Client: The surface this antibody Fv covers is a patch of strands, with flanking loops and helices, on the bacterial sulfurtransferase complex subunit TusB.

Target sequence: MSNLYLVDKIYGQNGLKIAQSDPDAKVVLIQDGVYLDASALAAKGAKVYAVAPDVERRGLSGKLSGSVEIIDYDQLVDLIVANKVINFA

Starting design: VH: QVQLVQSGAEVKKPGASVKVSCKAFGYNFTYNFLHWVRQAPGQGLEWVGWINPYNGGANYAQKFQGRVTMTRDTSISTAYMELSRLRSDDTAVYYCARPIDPAHKSGIWGQGTMVTVSS VL: DIQMTQSPSSVSASVGDRVTIACRASESRSSDLNWYQQRPGKAPQLLIYAASRLASGVPSRFSGSGSGTDFTLTINSLQPEDFATYYCQQDYAYRWTFGGGTKLEIK

Consultant: The heavy chain lies along the target strand carrying E69 and I70, while light-chain aspartates pair with target K26 and K47. Numbering runs sequentially along each chain. All structures here are predicted, and every shift in binding is a model's assessment of them rather than a measurement.

Client: What does heavy F33R do? This CDR-H1 phenylalanine rests against target S67, V68 and E69.

Consultant: It is predicted to diminish binding. Arginine forms a salt bridge with target E69, but heavy N32 loses its backbone hydrogen bond to target I70. The charge pair probably cannot replace the ring's fit along the strand.

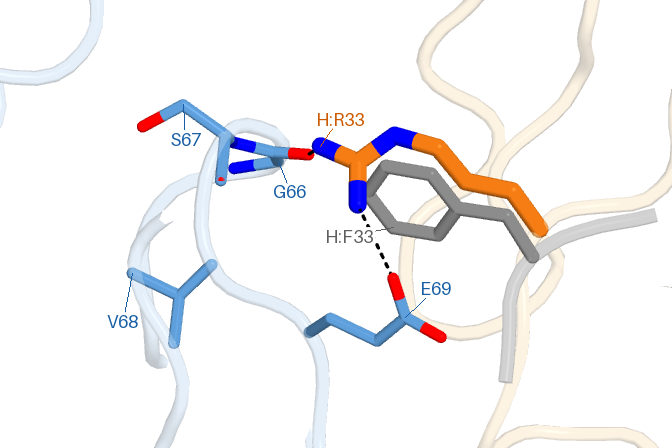
Heavy F33R beside target G66 to E69, with the old side chain gray, the new one orange and target residues blue. These views use one predicted model apiece and draw its polar contacts as dashes; the description keeps to bonds found in a majority of the models.

Client: And heavy N55F with light Y92I? N55, in CDR-H2, hydrogen-bonds to the backbone of target L64 and S65; Y92, in CDR-L3, grazes target P23, K44 and G45.

Consultant: Predicted binding is essentially unchanged, so the starting design stays. F55 spreads over the target loop around L64, perhaps trading hydrogen bonds for packing, while I92 makes no lasting contact.

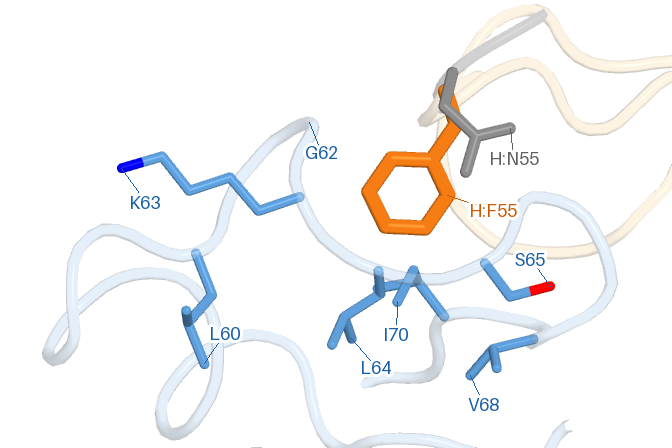
Heavy N55F beside target G62, L64, S65 and I70.

Client: What about light Y94H? This CDR-L3 tyrosine contacts target K47 and hydrogen-bonds to E69 and the V48 backbone.

Consultant: Predicted binding is improved, making this the best design so far. Histidine gives up those bonds and settles against target K47 and Y49, while light D91 gains a backbone hydrogen bond to K47. The smaller ring may seat the loop better.

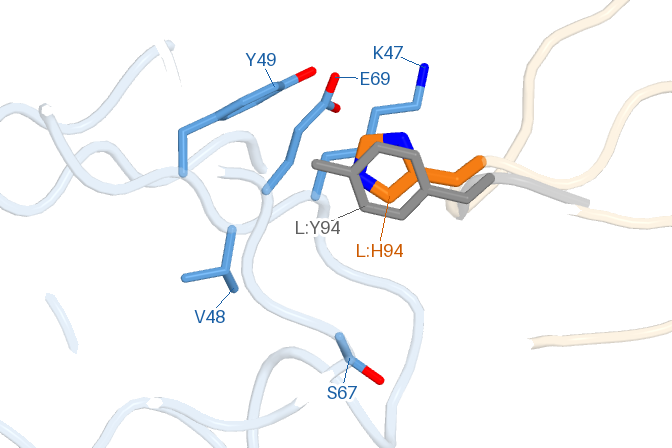
Light Y94H among target K47, V48, Y49 and E69.

Client: On that design, how about heavy N55L, heavy H104K and light R29V? N55 bonds to the target's loop backbone, H104 brushes target D78, and R29 skims target P23 and D24.

Consultant: This candidate underperforms badly in silico. The model finds no reliable placement for it, so contacts cannot tell us which change is responsible.

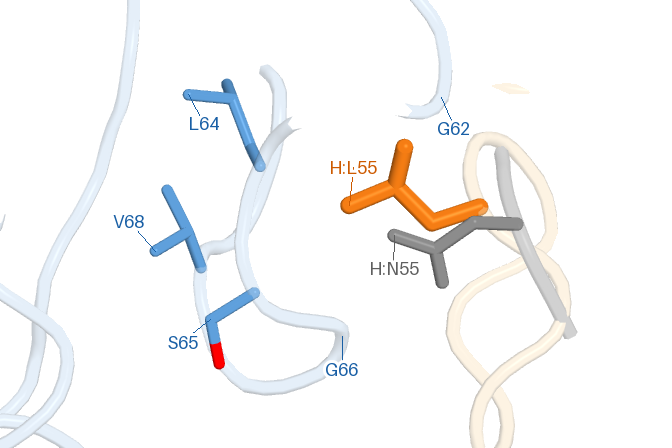
Heavy N55L near target L64, S65 and G66.

Client: Heavy P102, in CDR-H3, only grazes target D78. What happens with P102Y?

Consultant: Predicted binding is reduced, although tyrosine lies against target D78 and L79. The added contact does not explain that; proline's rigidity may help shape the loop.

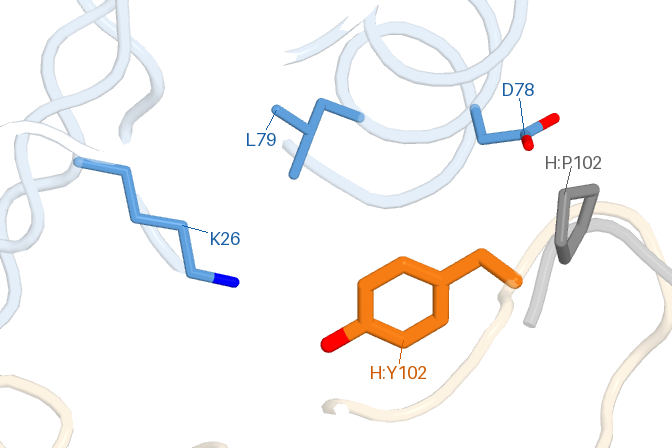
Heavy P102Y near target D78 and L79, with the old binder overlaid on the new pose.

Client: And heavy W50N with light S31I? W50, in CDR-H2, covers target G66; S31, in CDR-L1, touches target M1 and hydrogen-bonds to D24.

Consultant: The pair is predicted to diminish binding sharply, leaving no trustworthy bound arrangement. Losing either the broad ring or the serine hydroxyl could contribute.

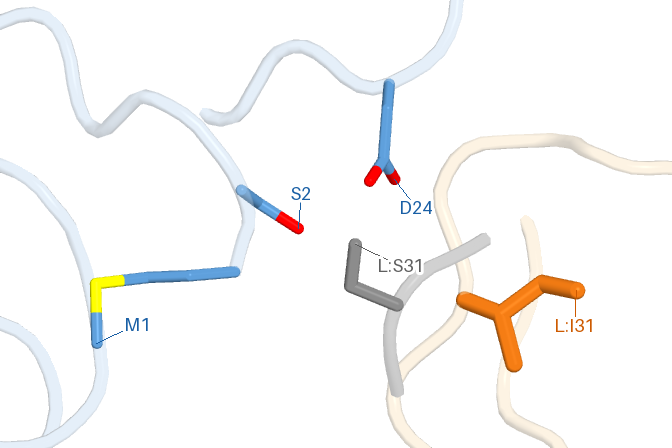
Light S31I near target M1, S2 and D24, overlaid on the earlier design's pose.

Client: What of heavy R98K, where a CDR-H3 arginine just reaches target Q75?

Consultant: Predicted binding stays about level, and the change is not kept. Lysine retains the charge and the marginal contact, which probably explains it, though heavy N55 loses its bond to target S65.

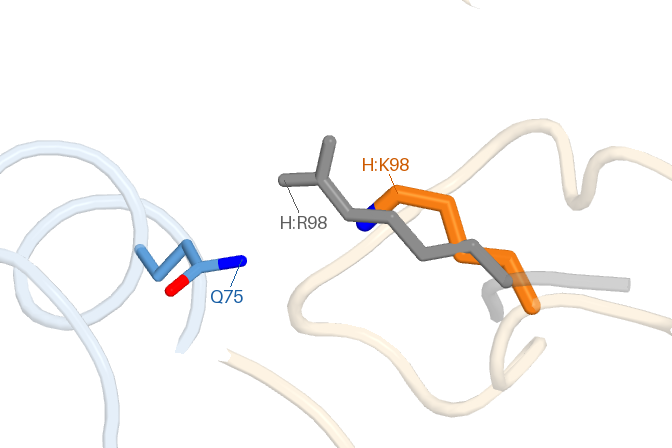
Heavy R98K beside target Q75.

Client: How do heavy N52Q, G57A and D101F fare together? N52 bonds to the backbone of target G66 and V68, G57 brushes G66, and D101 skims D78.

Consultant: They make little difference in silico and are set aside. Q52 bonds to the target backbone at V68 and I70, A57 meets G66, and F101 reaches E69, I71, Q75 and L79. Heavy W50 and N55 lose contacts, possibly cancelling those gains.

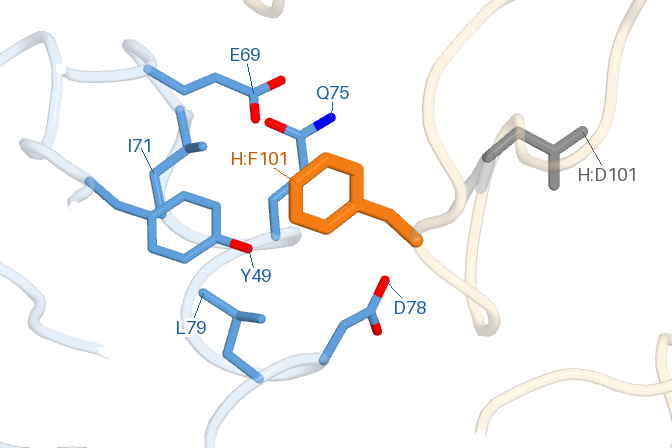
Heavy D101F among target I71, Q75, D78 and L79, with the old binder overlaid on the new pose.

Client: Light D91, in CDR-L3, holds target K47 through a salt bridge and a backbone hydrogen bond. What does D91E do?

Consultant: Predicted binding is greatly reduced. The salt bridge survives, but the backbone bond goes. Glutamate is one carbon longer, suggesting that reach matters here as well as charge.

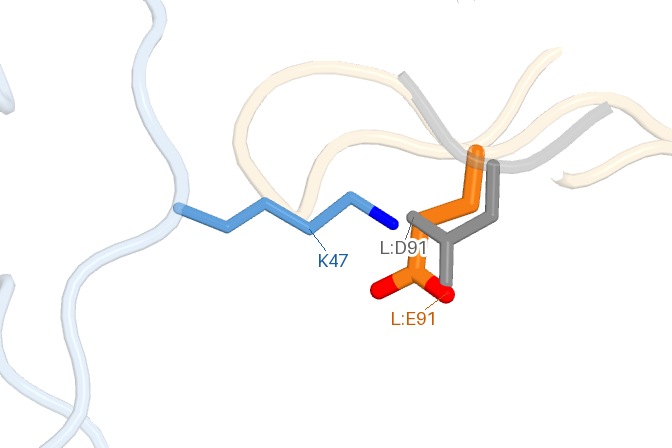
Light D91E beside target K47.

Client: What about heavy F33N with light S31I and H94Y? F33 lies along target S67 to E69, S31 contacts M1 and D24, and H94 meets K47 and Y49.

Consultant: The candidate underperforms severely in silico, with no dependable pose. It undoes the earlier histidine gain and removes the F33 ring, but the individual effects cannot be separated.

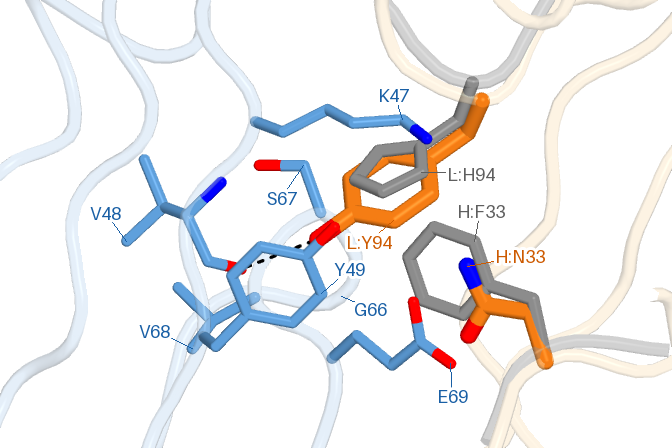
Light H94Y and heavy F33N near target K47, Y49, S67 and E69.

Client: And light S31I, R53G and Y92W? S31 contacts target M1 and D24; R53, in CDR-L2, touches A82 and bonds to the V81 backbone; Y92 grazes the G45 region.

Consultant: Together they are predicted to diminish binding. I31 keeps target M1 but loses its D24 bonds, G53 has no stable contact, and W92 leans on G45. The losses may outweigh the new packing.

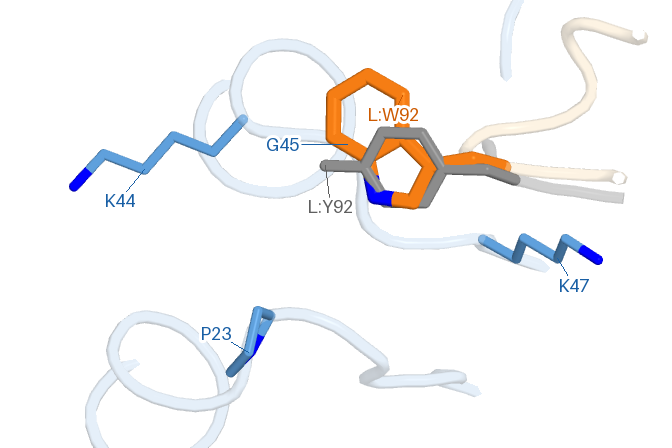
Light Y92W near target P23, K44, G45 and K47.

Client: What if the arginine contacting target V81 and A82 changes alone, as light R53L?

Consultant: Predicted binding is roughly unchanged, and arginine stays. Leucine makes no persistent contact, so those interactions seem dispensable.

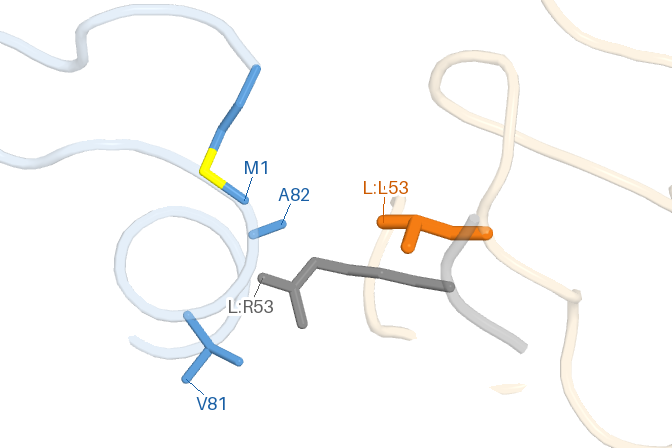
Light R53L near target M1, V81 and A82.

Client: Heavy F33Y adds a hydroxyl to the ring lying on target S67, V68 and E69. How does it fare?

Consultant: It underperforms in silico. Tyrosine bonds to the backbone of target G66 and S67 but no longer rests on S67 and V68. As with arginine, polar bonds seem a poor exchange for that fit.

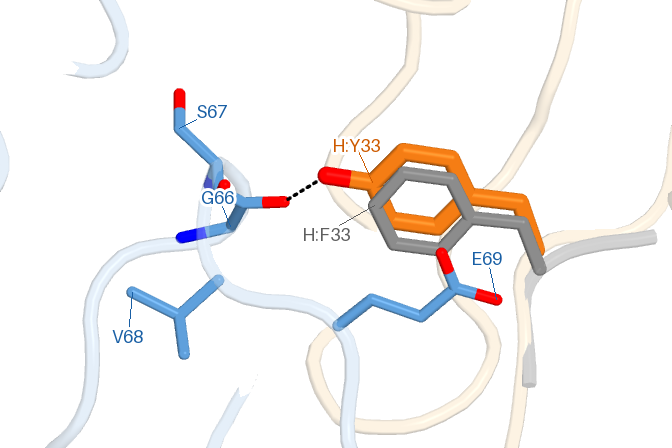
Heavy F33Y beside target G66, S67, V68 and E69.

Client: How about heavy N32G with light A93G? N32, in CDR-H1, hydrogen-bonds to target E69 and Q75 and pairs backbones with I70; A93, in CDR-L3, sits against target G45.

Consultant: They are predicted to boost binding, and both join light H94 in the best design so far. G32 keeps only the backbone pairing, G93 makes faint contact, and light Y92 gains a bond to the target K44 backbone. Glycine may let either loop settle better, but neither change is isolated.

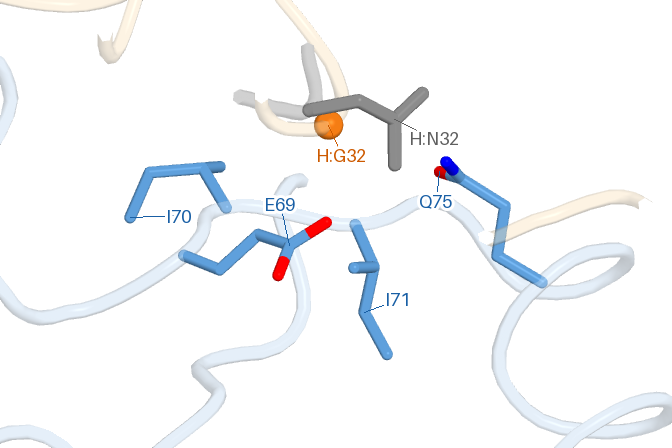
Heavy N32G beside target E69, I70 and Q75.

Client: From there, what about heavy F33Y, P102Y and S106E? F33 still covers target S67 to E69, while the two CDR-H3 residues have no regular partner.

Consultant: Predicted binding is reduced substantially. Y33 again swaps packing for hydrogen bonds, Y102 reaches target D78 and A82, and E106 stays unengaged. Light R53 also loses its contacts. Each tyrosine is unfavorable alone in earlier candidates, so both plausibly contribute.

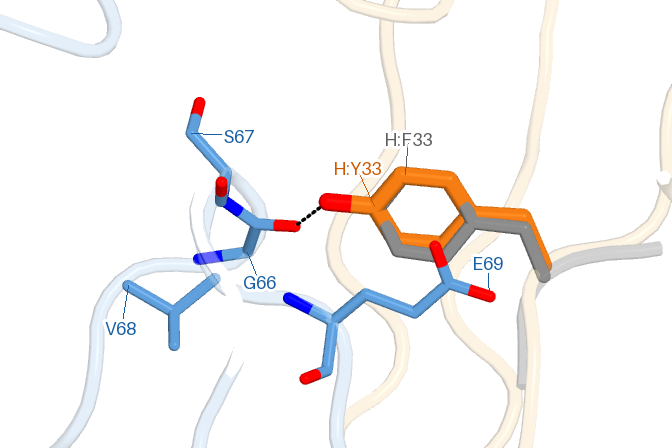
Heavy F33Y alongside target G66 to E69.

Client: And light H94D, replacing the ring against target K47 and Y49?

Consultant: It underperforms by a wide margin in silico. Aspartate only skims target G45 and K47, and light S31 loses contacts too. Despite the nearby lysine, a compact ring apparently serves better than a negative charge.

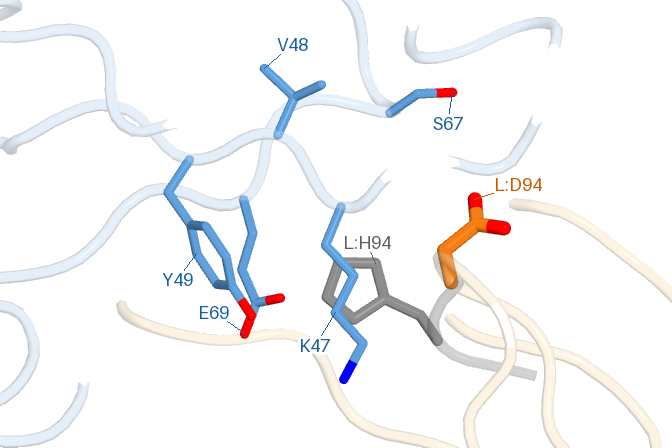
Light H94D near target K47, V48 and Y49.

Client: What happens with heavy D101S, heavy A103L and light S31V? In CDR-H3, D101 sits near the like-charged target D78, which A103 grazes; S31 bonds to target M1 and D24.

Consultant: Predicted binding is improved, and all three are kept. S101 hydrogen-bonds to target D78, L103 rests on V81, and V31 retains a backbone bond to D24, which light S30 now also engages. Relieved repulsion and added hydrophobic contact are plausible reasons, though no single change can take the credit.

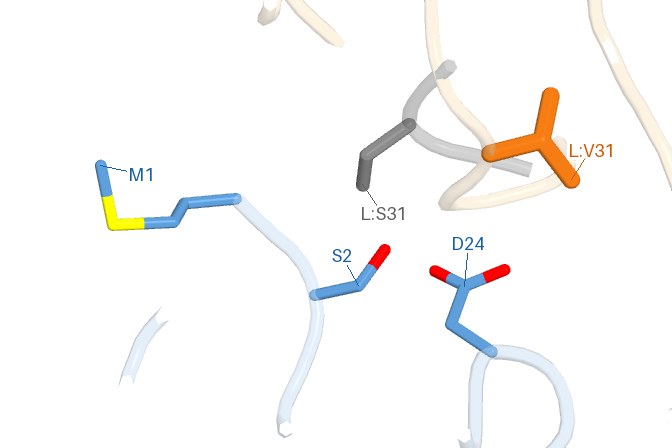
Light S31V near target M1, S2 and D24.

Client: Which design comes out best overall?

Consultant: That one, which far outperforms the start in silico and has a confidently predicted interface. It carries heavy N32G, D101S and A103L with light S31V, A93G and Y94H.

Final design: VH: QVQLVQSGAEVKKPGASVKVSCKAFGYNFTYGFLHWVRQAPGQGLEWVGWINPYNGGANYAQKFQGRVTMTRDTSISTAYMELSRLRSDDTAVYYCARPISPLHKSGIWGQGTMVTVSS VL: DIQMTQSPSSVSASVGDRVTIACRASESRSVDLNWYQQRPGKAPQLLIYAASRLASGVPSRFSGSGSGTDFTLTINSLQPEDFATYYCQQDYGHRWTFGGGTKLEIK

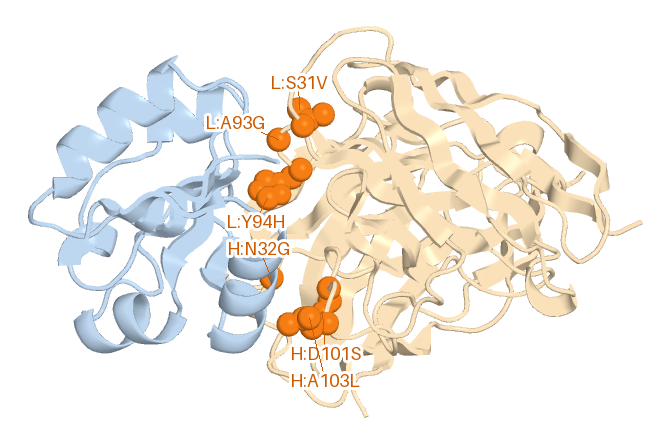
The final complex, with the target pale blue, the binder pale orange and side chains that differ from the start as orange spheres.

Client: So what does this target want from a binder?

Consultant: The predictions favor a close fit along the target's E69 strand: phenylalanine at heavy 33, and backbone pairing with target I70 at heavy 32, where glycine suffices. Aromatic heavy Y31, W50 and Y54 surround these, while heavy N52 and N55 bond to the target backbone, though their separate contributions are not established.

Around target K47, the predictions favor the short acid at light 91 and histidine at light 94, with light D32 bridging to K26 and K47. Facing the helix at target D78 and V81, the favored combination has a small, neutral hydrogen-bonding residue at heavy 101, proline at 102 and a hydrophobic side chain at 103.

They argue against arginine or tyrosine at heavy 33, tyrosine at heavy 102, glutamate at light 91 and aspartate at light 94. Light S31I appears only in losing combinations, so its own effect is uncertain. On this surface, an added hydrogen bond or salt bridge is not expected to help if it costs the existing fit.